Our target was a DUF4911 domain-containing protein from Candidatus Avacidaminococcus intestinavium, or possibly one domain of it. The site in question spanned helical surface and neighbouring loops.

Here is the target sequence: MINSSGIVYAKVQKAEIADVTRIMEGYEHLALVSTINASDGIIKLLGTPDTVADVLLILNNLPFAVEILENFREGE

And here is the starting binder, an antibody Fv with each chain numbered sequentially: VH: EVQLVESGGGLVQPKGSLKLSCAASGFTFKFAFMNWVRQAPGKGLEWVARIFIKVLNYVTYYADSVKDRFTISRDDSQSMLYLQMNNLKTEDTAMYYCVRAGGRYWGQGTSVTVSS VL: DIQMTQSPASLSASVGETVTITCRASGNINNNLAWFQQKQGKSPQLLVYNARKLADGVPSRFSGSGSGTQYSLKINSLQPEDFGSYYCQHYSSSSLTFGGGTKLEIK

Computed backbone of the complex, before any changes:
Amino acid sequence: MINSSGIVYAKVQKAEIADVTRIMEGYEHLALVSTINASDGIIKLLGTPDTVADVLLILNNLPFAVEILENFREGE
Amino acid sequence: EVQLVESGGGLVQPKGSLKLSCAASGFTFKFAFMNWVRQAPGKGLEWVARIFIKVLNYVTYYADSVKDRFTISRDDSQSMLYLQMNNLKTEDTAMYYCVRAGGRYWGQGTSVTVSS
Amino acid sequence: DIQMTQSPASLSASVGETVTITCRASGNINNNLAWFQQKQGKSPQLLVYNARKLADGVPSRFSGSGSGTQYSLKINSLQPEDFGSYYCQHYSSSSLTFGGGTKLEIK
């Protein structure tokens, strides 16, 4: 599956948002993390077409549950 | 194509040592959390150890059954995962699998037999 | 550590039947649960992750359900290629405990 935008939306437990942010900051060039909805644990990971595969690899390997939101649409 | 290829298994006597290796390819190894999982003959799966990535200081965790005897390590520059097994016991006899976290990719395993 | 109790240990069923395998965790694992299939002589293969999500390429006759401490794998319309062993695994803590396994035999 090709992610041409480089944007990934994900759902994590609220308490884990800071951990995702800290991990992505350790890889400064992969993605910028912003919180879409803190109470629902919805975050946006802004990568590039060149970095999104690595972003997804990290998300799928975290030691806690991460749900990738493939059809998410933030504020139309 | 993702590949995980284990090696280094064999026959070893109790209290002996053995070092297992896993060569990874087809993905960015340094971003993957890695695991060893074992399966004794005719038995179920048992998680052995895991190692985190560099940004998480390569933190490691072990099953109680192997703690203080086994050491998991990695070499990100060579895309290699290792398991140093010391003070081996007969109950360590198993097929040992290299597994990328999430469980989607498993190696074919390397067999370790601990017998006097 | 969180312990996983899987049942049944063994199950026989005919092609076309529906079967259910369960796992109980000793503490809340918050849907951090995977199901694996292992055919004899082969490495395990991921079927379900995050309690309900099918891995790529897994037939839709497989489904996961549950929450908290109790989880199930359901196989609808059992096929000959479904026989083998099944394992649950949690990943809700630093350790990653497997259930004891279920051997599924086709009558």
């Amino acid at each position: 599956m090709i992610n041409s935008s480089g944007i990934v939306y994900a759902k994590v437990q609220k308490a884990e948002i800071a951990d995702v942010t800290r991990i992505m900051e350790g890889y400064e060039h992969l993605a910028l993390v912003s919180t879409i909805n803190a109470s629902d644990g919805i975050i946006k990971l802004l990568g590039t077409p060149d970095t999104v595969a690595d972003v997804l690899l990290i998300l799928n390997n975290l030691p806690f549950a991460v749900e990738i939101l493939e059809n998410f649409r933030e504020g139309e | 194509e993702v590949q995980l290829v284990e090696s280094g298994g064999g026959l070893v006597q109790p209290k002996g040592s053995l070092k297992l290796s896993c060569a990874a390819s087809g993905f960015t190894f340094k971003f993957a959390f890695m695991n060893w999982v074992r399966q004794a003959p005719g038995k179920g799966l048992e998680w052995v150890a895991r190692i985190f990535i560099k940004v998480l200081n390569y933190v490691t965790y072990y099953a109680d059954s192997v703690k203080d005897r086994f050491t998991i390590s990695r070499d990100d520059s060579q895309s290699m995962l290792y398991l140093q097994m010391n003070n081996l016991k007969t109950e360590d006899t198993a097929m040992y699998y290299c597994v990328r976290a999430g469980g989607r990719y498993w190696g074919q395993g390397t067999s370790v037999t601990v017998s006097s | 550590d969180i312990q996983m109790t899987q049942s049944p240990a063994s199950l026989s069923a005919s092609v076309g039947e529906t079967v259910t395998i369960t796992c109980r965790a000793s503490g809340n694992i918050n849907n951090n649960l995977a199901w694996f299939q292992q055919k004899q002589g082969k490495s395990p293969q991921l079927l379900v992750y995050n309690a309900r999500k099918l891995a790529d390429g897994v037939p839709s006759r497989f489904s996961g359900s549950g929450s908290g401490t109790q989880y199930s794998l359901k196989i609808n319309s059992l096929q000959p290629e479904d026989f083998g062993s099944y394992y649950c695994q949690h990943y809700s803590s630093s350790s990653l405990t497997f259930g004891g396994g279920t051997k599924l035999e086709i009558k």

Every structure and binding effect I describe was a computed prediction, never a measurement. The starting design, which had no reliable pose on the target, served as our first incumbent, the best design so far.

We began in CDR-H1. Carrying heavy-chain Phe31 to Tyr and Phe33 to Glu, the binder was predicted to attach less firmly. These added a hydroxyl to one ring and traded another for a charge, but with no trustworthy pose before or after, contacts could not explain the decline. The incumbent stayed.

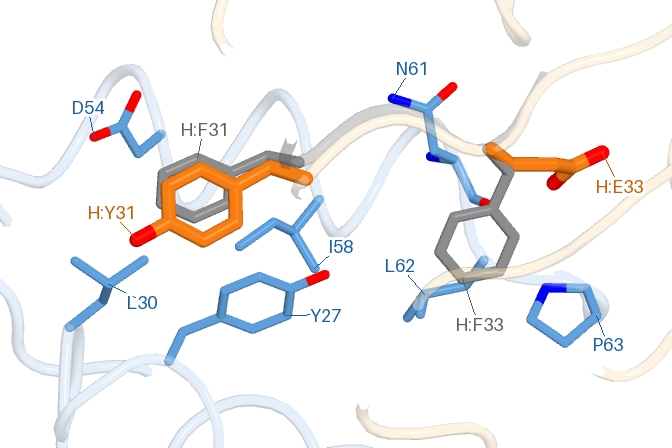
Heavy-chain Phe31 to Tyr and Phe33 to Glu near target Tyr27, Asn61 and Pro63, with old side chains gray, new ones orange and target residues blue. The close-ups each come from a single predicted structure, whose polar contacts are dashed; some don't hold up in repeat predictions, and the text doesn't count them.

Following heavy-chain Ala101 to Asn in CDR-H3 and light-chain Asn32 to Thr in CDR-L1, the binder was predicted to bind more strongly. Now a pose emerged. Asn101 hydrogen-bonded through its backbone to the target's Asn61, and through its side chain to the backbone of Asn61 and Leu62, which alanine's methyl cannot do. Thr32 only grazed target Ala65, so Asn101 seemed the likelier contributor, though both entered the new incumbent together.

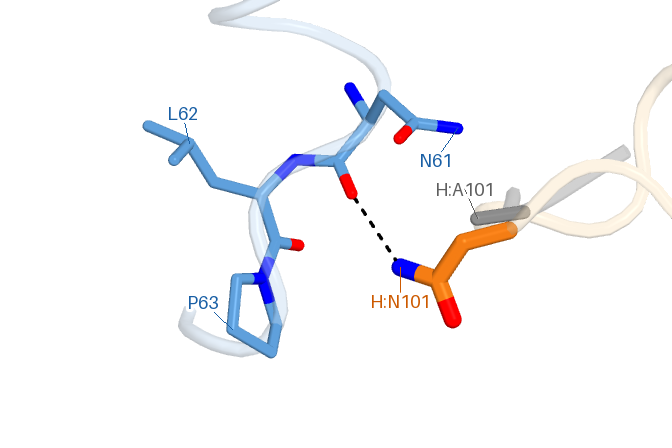
Heavy-chain Ala101 to Asn beside target Asn61, Leu62 and Pro63.

With heavy-chain Val55 to Thr in CDR-H2 and Gly102 to Tyr in CDR-H3, the variant's predicted affinity sank far below the incumbent's. The pose dissolved. Val55 had rested on the target's Ile23, Gly26 and Tyr27, while Gly102 had brushed its Asn60. A hydroxyl on that greasy patch, or a ring replacing flexible glycine, could have been responsible. We kept neither.

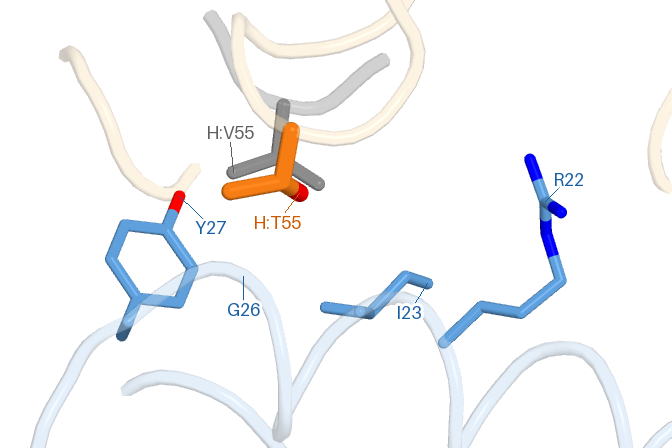
Heavy-chain Val55 to Thr beside target Ile23, Gly26 and Tyr27.

Carrying heavy-chain Phe33 to Leu and, in CDR-L2, light-chain Asn50 to Gly, the binder was expected to attach far less firmly. Phe33 had lain against the target's Asn61, Leu62 and Pro63, its backbone bonded to Asn61, and Asn50 had hydrogen-bonded to the backbone of target Val66. With both the ring and the amide gone, no dependable pose remained, and the pair was dropped.

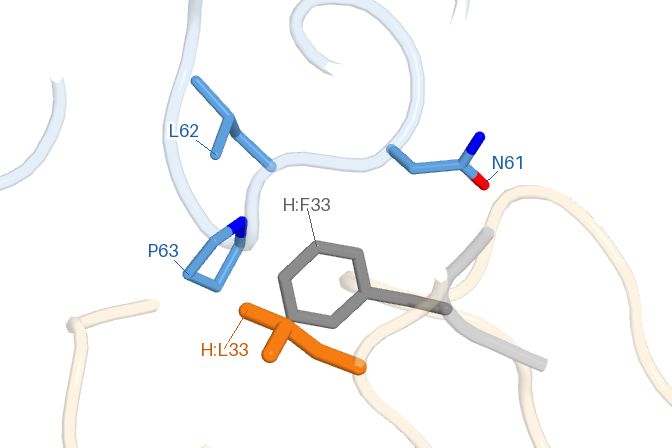
Heavy-chain Phe33 to Leu beside target Asn61, Leu62 and Pro63.

Following heavy-chain Phe33 to Trp alone, modelled binding was much weaker. Again the pose was lost. Tryptophan is aromatic too, so I would infer that the space beside target Asn61, Leu62 and Pro63 suited phenylalanine's particular size and shape. Phe33 stayed.

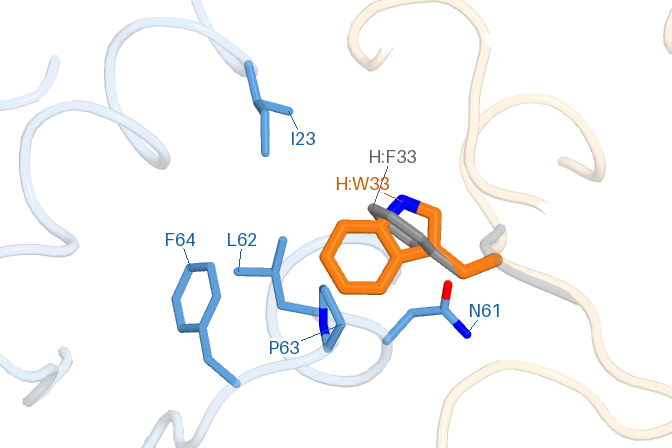
Heavy-chain Phe33 to Trp, laid onto the earlier design's pose, near target Ile23, Asn61 and Pro63.

With heavy-chain Phe31 to Leu and, in CDR-L2, light-chain Lys53 to Arg, predicted affinity stayed about level with the incumbent's. Leu31 covered the same target residues as the ring had, Tyr27, Leu30, Asp54, Leu57 and Ile58, and added a backbone hydrogen bond to Asn61. Where Lys53 had skimmed target Ile68, Arg53 formed a salt bridge with Glu67. The mostly hydrophobic patch apparently accepted either side chain at heavy-chain 31, but the incumbent stood.

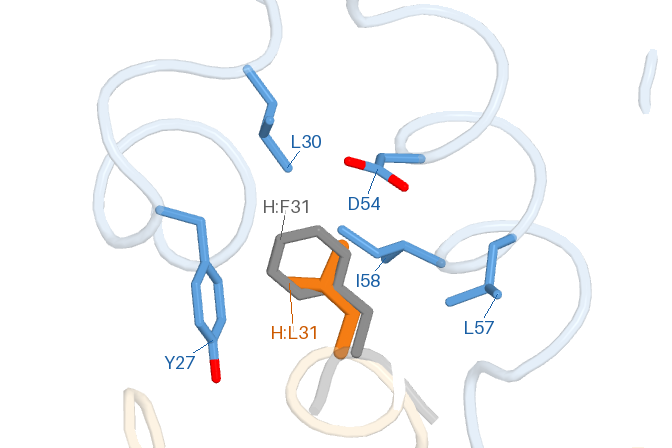
Heavy-chain Phe31 to Leu among target Tyr27, Leu30, Asp54, Leu57 and Ile58.

Carrying heavy-chain Ala32 to Leu in CDR-H1 and light-chain Tyr91 to Gln in CDR-L3, the binder was predicted to attach far more firmly. Alanine had hardly reached the target's Asn61, whereas leucine packed against both Leu57 and Asn61. Gln91 settled on target Pro63, where tyrosine had made no lasting contact. This new packing seemingly outweighed losses on the heavy chain, where Phe31 left Leu57, Phe33 stopped packing against Asn61, and Asn101 lost its bond to Leu62. The pair became the incumbent.

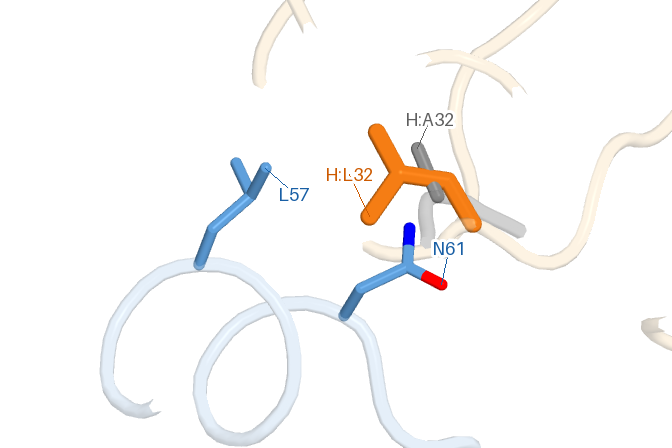
Heavy-chain Ala32 to Leu beside target Leu57 and Asn61.

Following heavy-chain Thr28 to Arg in CDR-H1 and Val55 to Leu, the binder was computed to bind much more weakly. Arg28 made a salt bridge to the target's Asp54, which threonine had only brushed, and Leu55 kept valine's partners. Yet heavy-chain Phe33 and Asn101 both lost their backbone hydrogen bonds to target Asn61. Perhaps the longer side chains displaced the binder, at a cost the salt bridge could not repay. Both were discarded.

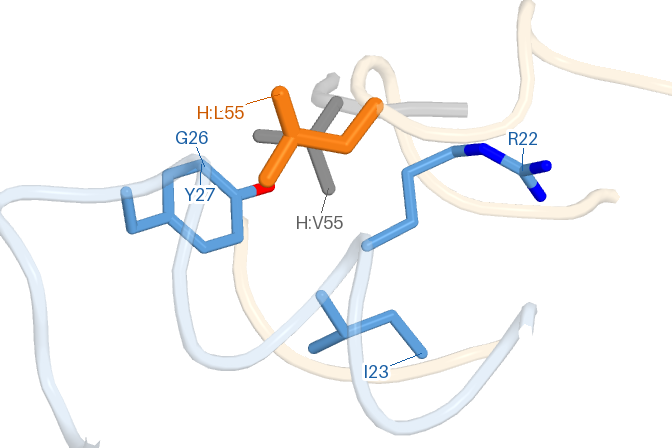
Heavy-chain Val55 to Leu beside target Ile23, Gly26 and Tyr27.

With heavy-chain Val55 to Tyr and its neighbour Leu56 to Trp, predicted affinity fell below the incumbent's. Tyr55 left the target's Gly26, reached Arg22 and hydrogen-bonded to Asp19, while Trp56 gave up leucine's contact with Arg22 and reached Leu62 and Pro63. Other contacts appeared, but heavy-chain Lys30 and Phe31 lost their hold on target Tyr27, and Phe33 its backbone bond to Asn61. The bulky rings seemed to shift the interface, and we kept the incumbent.

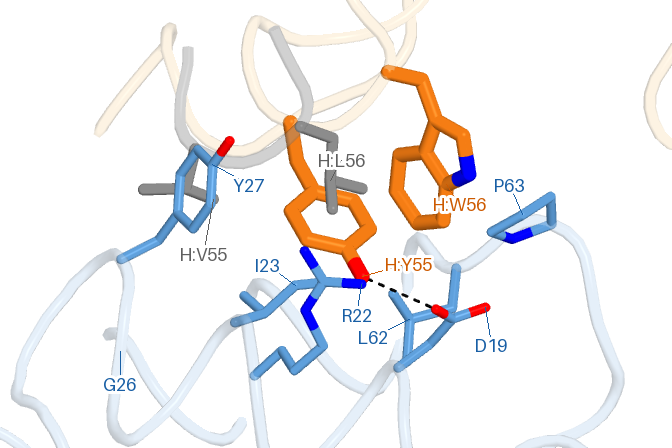
Heavy-chain Val55 to Tyr and Leu56 to Trp near target Asp19, Arg22, Ile23 and Pro63.

Carrying light-chain Lys53 to Arg by itself, the binder was expected to attach about as firmly as before. Lysine had no stable contact in this incumbent, and arginine merely skimmed the target's Glu67, Ile68 and Glu70. The position looked peripheral, and lysine stayed.

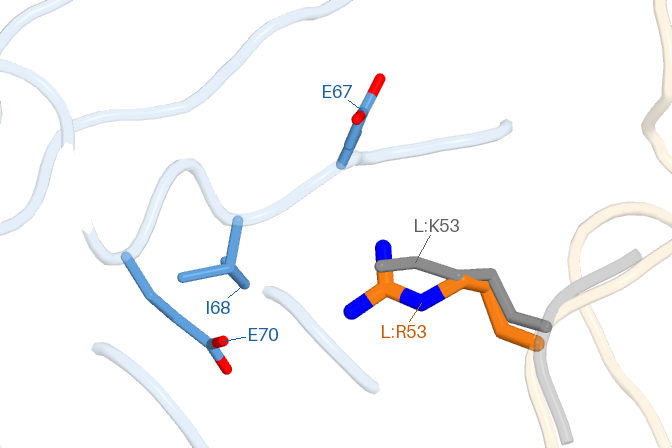
Light-chain Lys53 to Arg near target Glu67, Ile68 and Glu70.

Following heavy-chain Ile53 to Leu in CDR-H2, modelled binding was stronger. Both isomers packed against the target's Ile23 and Tyr27. Elsewhere on the heavy chain, Phe33 gained Ile23 and Asn101 regained its bond to Leu62, although Arg104 lost one to the backbone of target Asn60. Moving the side chain's branch may have let its neighbours seat better. This became the incumbent.

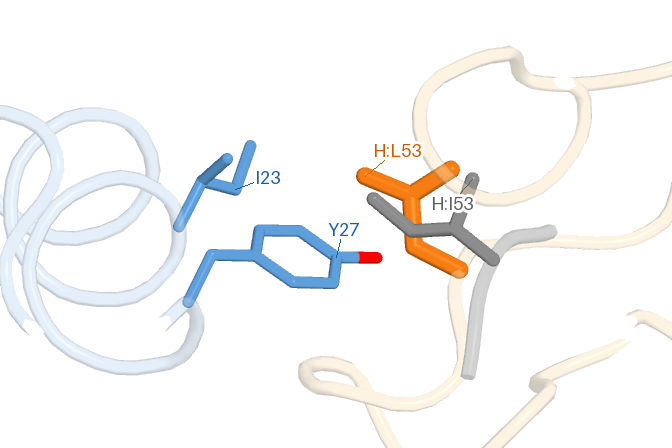
Heavy-chain Ile53 to Leu beside target Ile23 and Tyr27.

With heavy-chain Phe52 to Thr in CDR-H2 and light-chain Thr32 back to Asn, predicted affinity rose above the incumbent's. Neither residue at heavy-chain 52 touched the target steadily. Asn32, however, replaced a glancing contact with target Ala65 by a hydrogen bond to the Pro63 backbone and packing against Phe64, while light-chain Asn50 gained packing on Ala65. The heavy chain lost contacts with Leu62 and a backbone bond to Tyr27. An amide plausibly suited this loop's available backbone, though an indirect effect of Thr52 remained possible. We carried both forward.

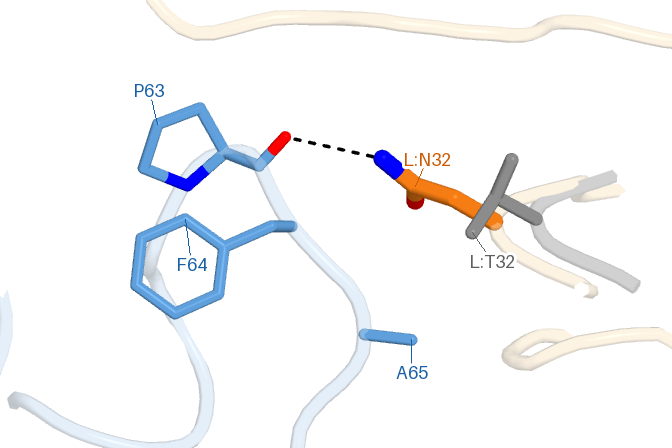
Light-chain Thr32 to Asn beside target Pro63, Phe64 and Ala65.

Carrying heavy-chain Leu32 to Asn and Asn101 to Phe, the binder was predicted to attach far less firmly. The new residue at 32 still met the target's Asn61 but no longer Leu57. Phe101 lay against Asn61, Leu62 and Pro63 without asparagine's hydrogen bonds. A polar group had replaced hydrophobic packing, and vice versa, so either could have hurt. The incumbent held.

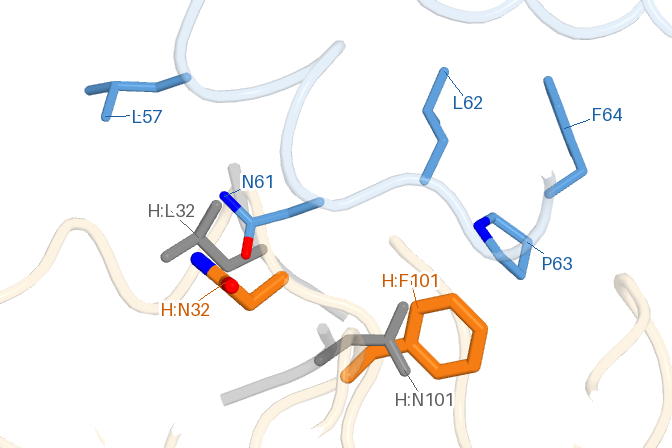
Heavy-chain Asn101 to Phe and Leu32 to Asn near target Leu57, Asn61 and Pro63.

Following light-chain Gln91 to Met, computed binding was weaker. Both side chains packed against the target's Pro63, so the contacts did not account for the difference. Glutamine stayed.

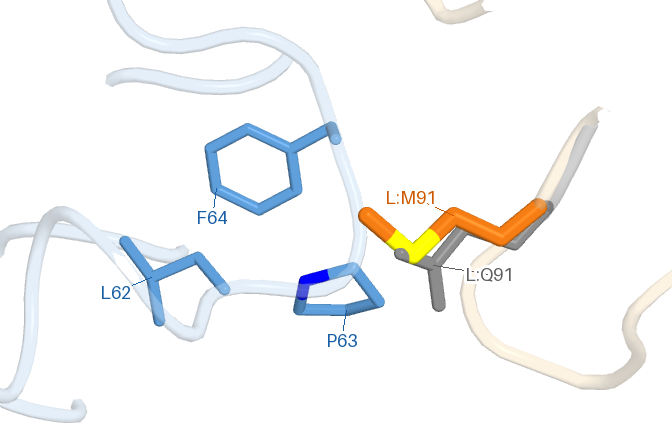
Light-chain Gln91 to Met beside target Leu62, Pro63 and Phe64.

With heavy-chain Asn101 to His, the variant's predicted affinity dropped below the incumbent's. Histidine leaned on the target's Asn61 and Pro63 but, like phenylalanine, lost the hydrogen bonds to Asn61. This lone substitution suggested that the small amide's geometry mattered more than added packing, and we retained asparagine.

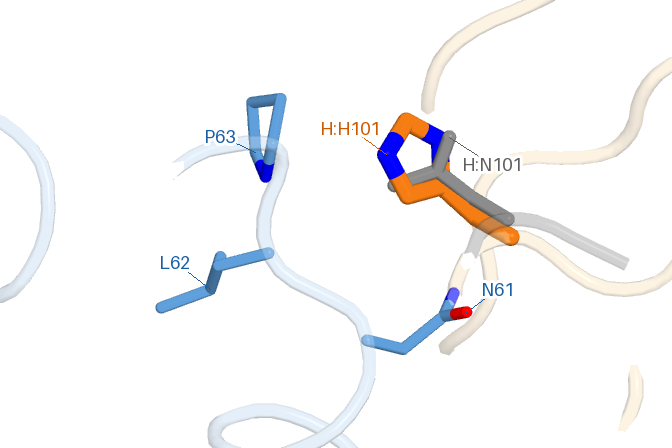
Heavy-chain Asn101 to His beside target Asn61, Leu62 and Pro63.

Carrying heavy-chain Val55 to Ser and, in CDR-H3, Arg100 to Phe, the binder was expected to attach less firmly. Ser55 kept valine's contacts with target Gly26 and Tyr27 and added Ile23, while Phe100, like arginine, only grazed Asn61. The contacts offered little explanation, though serine's hydroxyl may have suited that nonpolar surface poorly. Neither was kept.

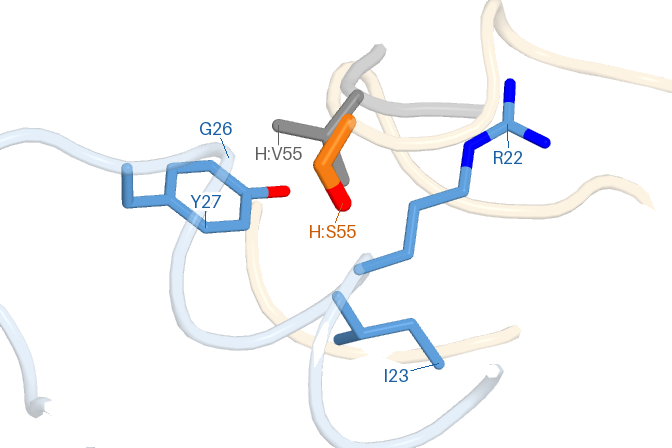
Heavy-chain Val55 to Ser beside target Ile23, Gly26 and Tyr27.

Following heavy-chain Leu32 to Glu and, in CDR-L3, light-chain Ser92 to Lys, the binder was predicted to bind much more weakly. Glu32 gained a hydrogen bond to the target's Asn61 but lost Leu57, as asparagine had. Lys92, like serine, scarcely touched target Pro63. Putting a charge where leucine had covered a hydrophobic side chain seemed the likelier cause. The incumbent remained.

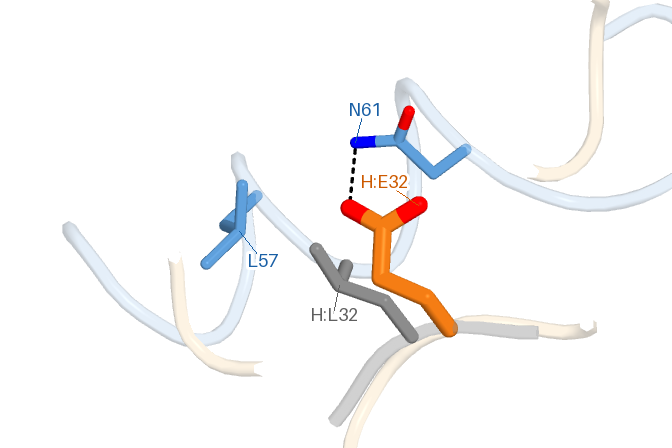
Heavy-chain Leu32 to Glu beside target Leu57 and Asn61.

That incumbent was our best design, with a confident modelled interface and predicted binding far above the start's. It carried heavy-chain Ala32 to Leu, Phe52 to Thr, Ile53 to Leu and Ala101 to Asn, plus light-chain Tyr91 to Gln.

Here is its sequence: VH: EVQLVESGGGLVQPKGSLKLSCAASGFTFKFLFMNWVRQAPGKGLEWVARITLKVLNYVTYYADSVKDRFTISRDDSQSMLYLQMNNLKTEDTAMYYCVRNGGRYWGQGTSVTVSS VL: DIQMTQSPASLSASVGETVTITCRASGNINNNLAWFQQKQGKSPQLLVYNARKLADGVPSRFSGSGSGTQYSLKINSLQPEDFGSYYCQHQSSSSLTFGGGTKLEIK

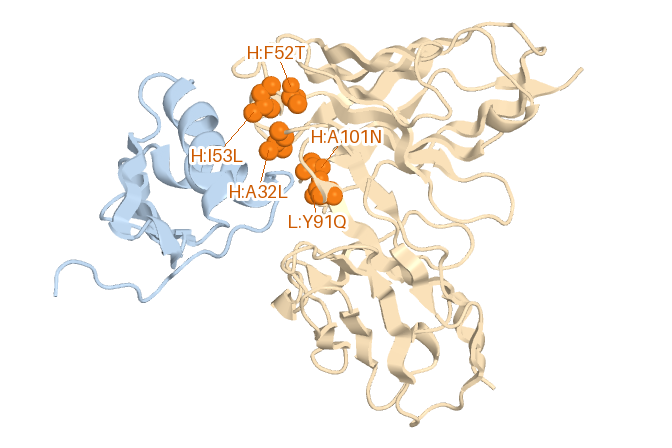
The whole final complex, with the target pale blue, the binder pale orange and side chains that differ from the start as orange spheres.

So what did this target want? On its helices and Tyr27, the predictions favored hydrophobic side chains from the heavy chain: Phe31, or perhaps leucine, against Tyr27 and Ile58, Leu32 against Leu57, and Leu53, Val55 and Leu56 around the stretch from Arg22 to Tyr27. At the centre, they favored heavy-chain Phe33 between target Ile23 and Pro63, with both it and Asn101 hydrogen-bonded to Asn61. Along the following loop, they favored light-chain amides, with Gln91 resting on Pro63, Asn32 bonding to its backbone and Asn50 to that of Val66.

On the heavy chain, the predictions argued against tryptophan at 33, rings at 101, polar residues at 32 and replacing Val55, although the evidence at 32 and 55 came only from paired substitutions. Variants with new salt bridges brought no predicted gain. Above all, the models favored well-fitted packing that left the hydrogen bonds to the target's Asn61 intact.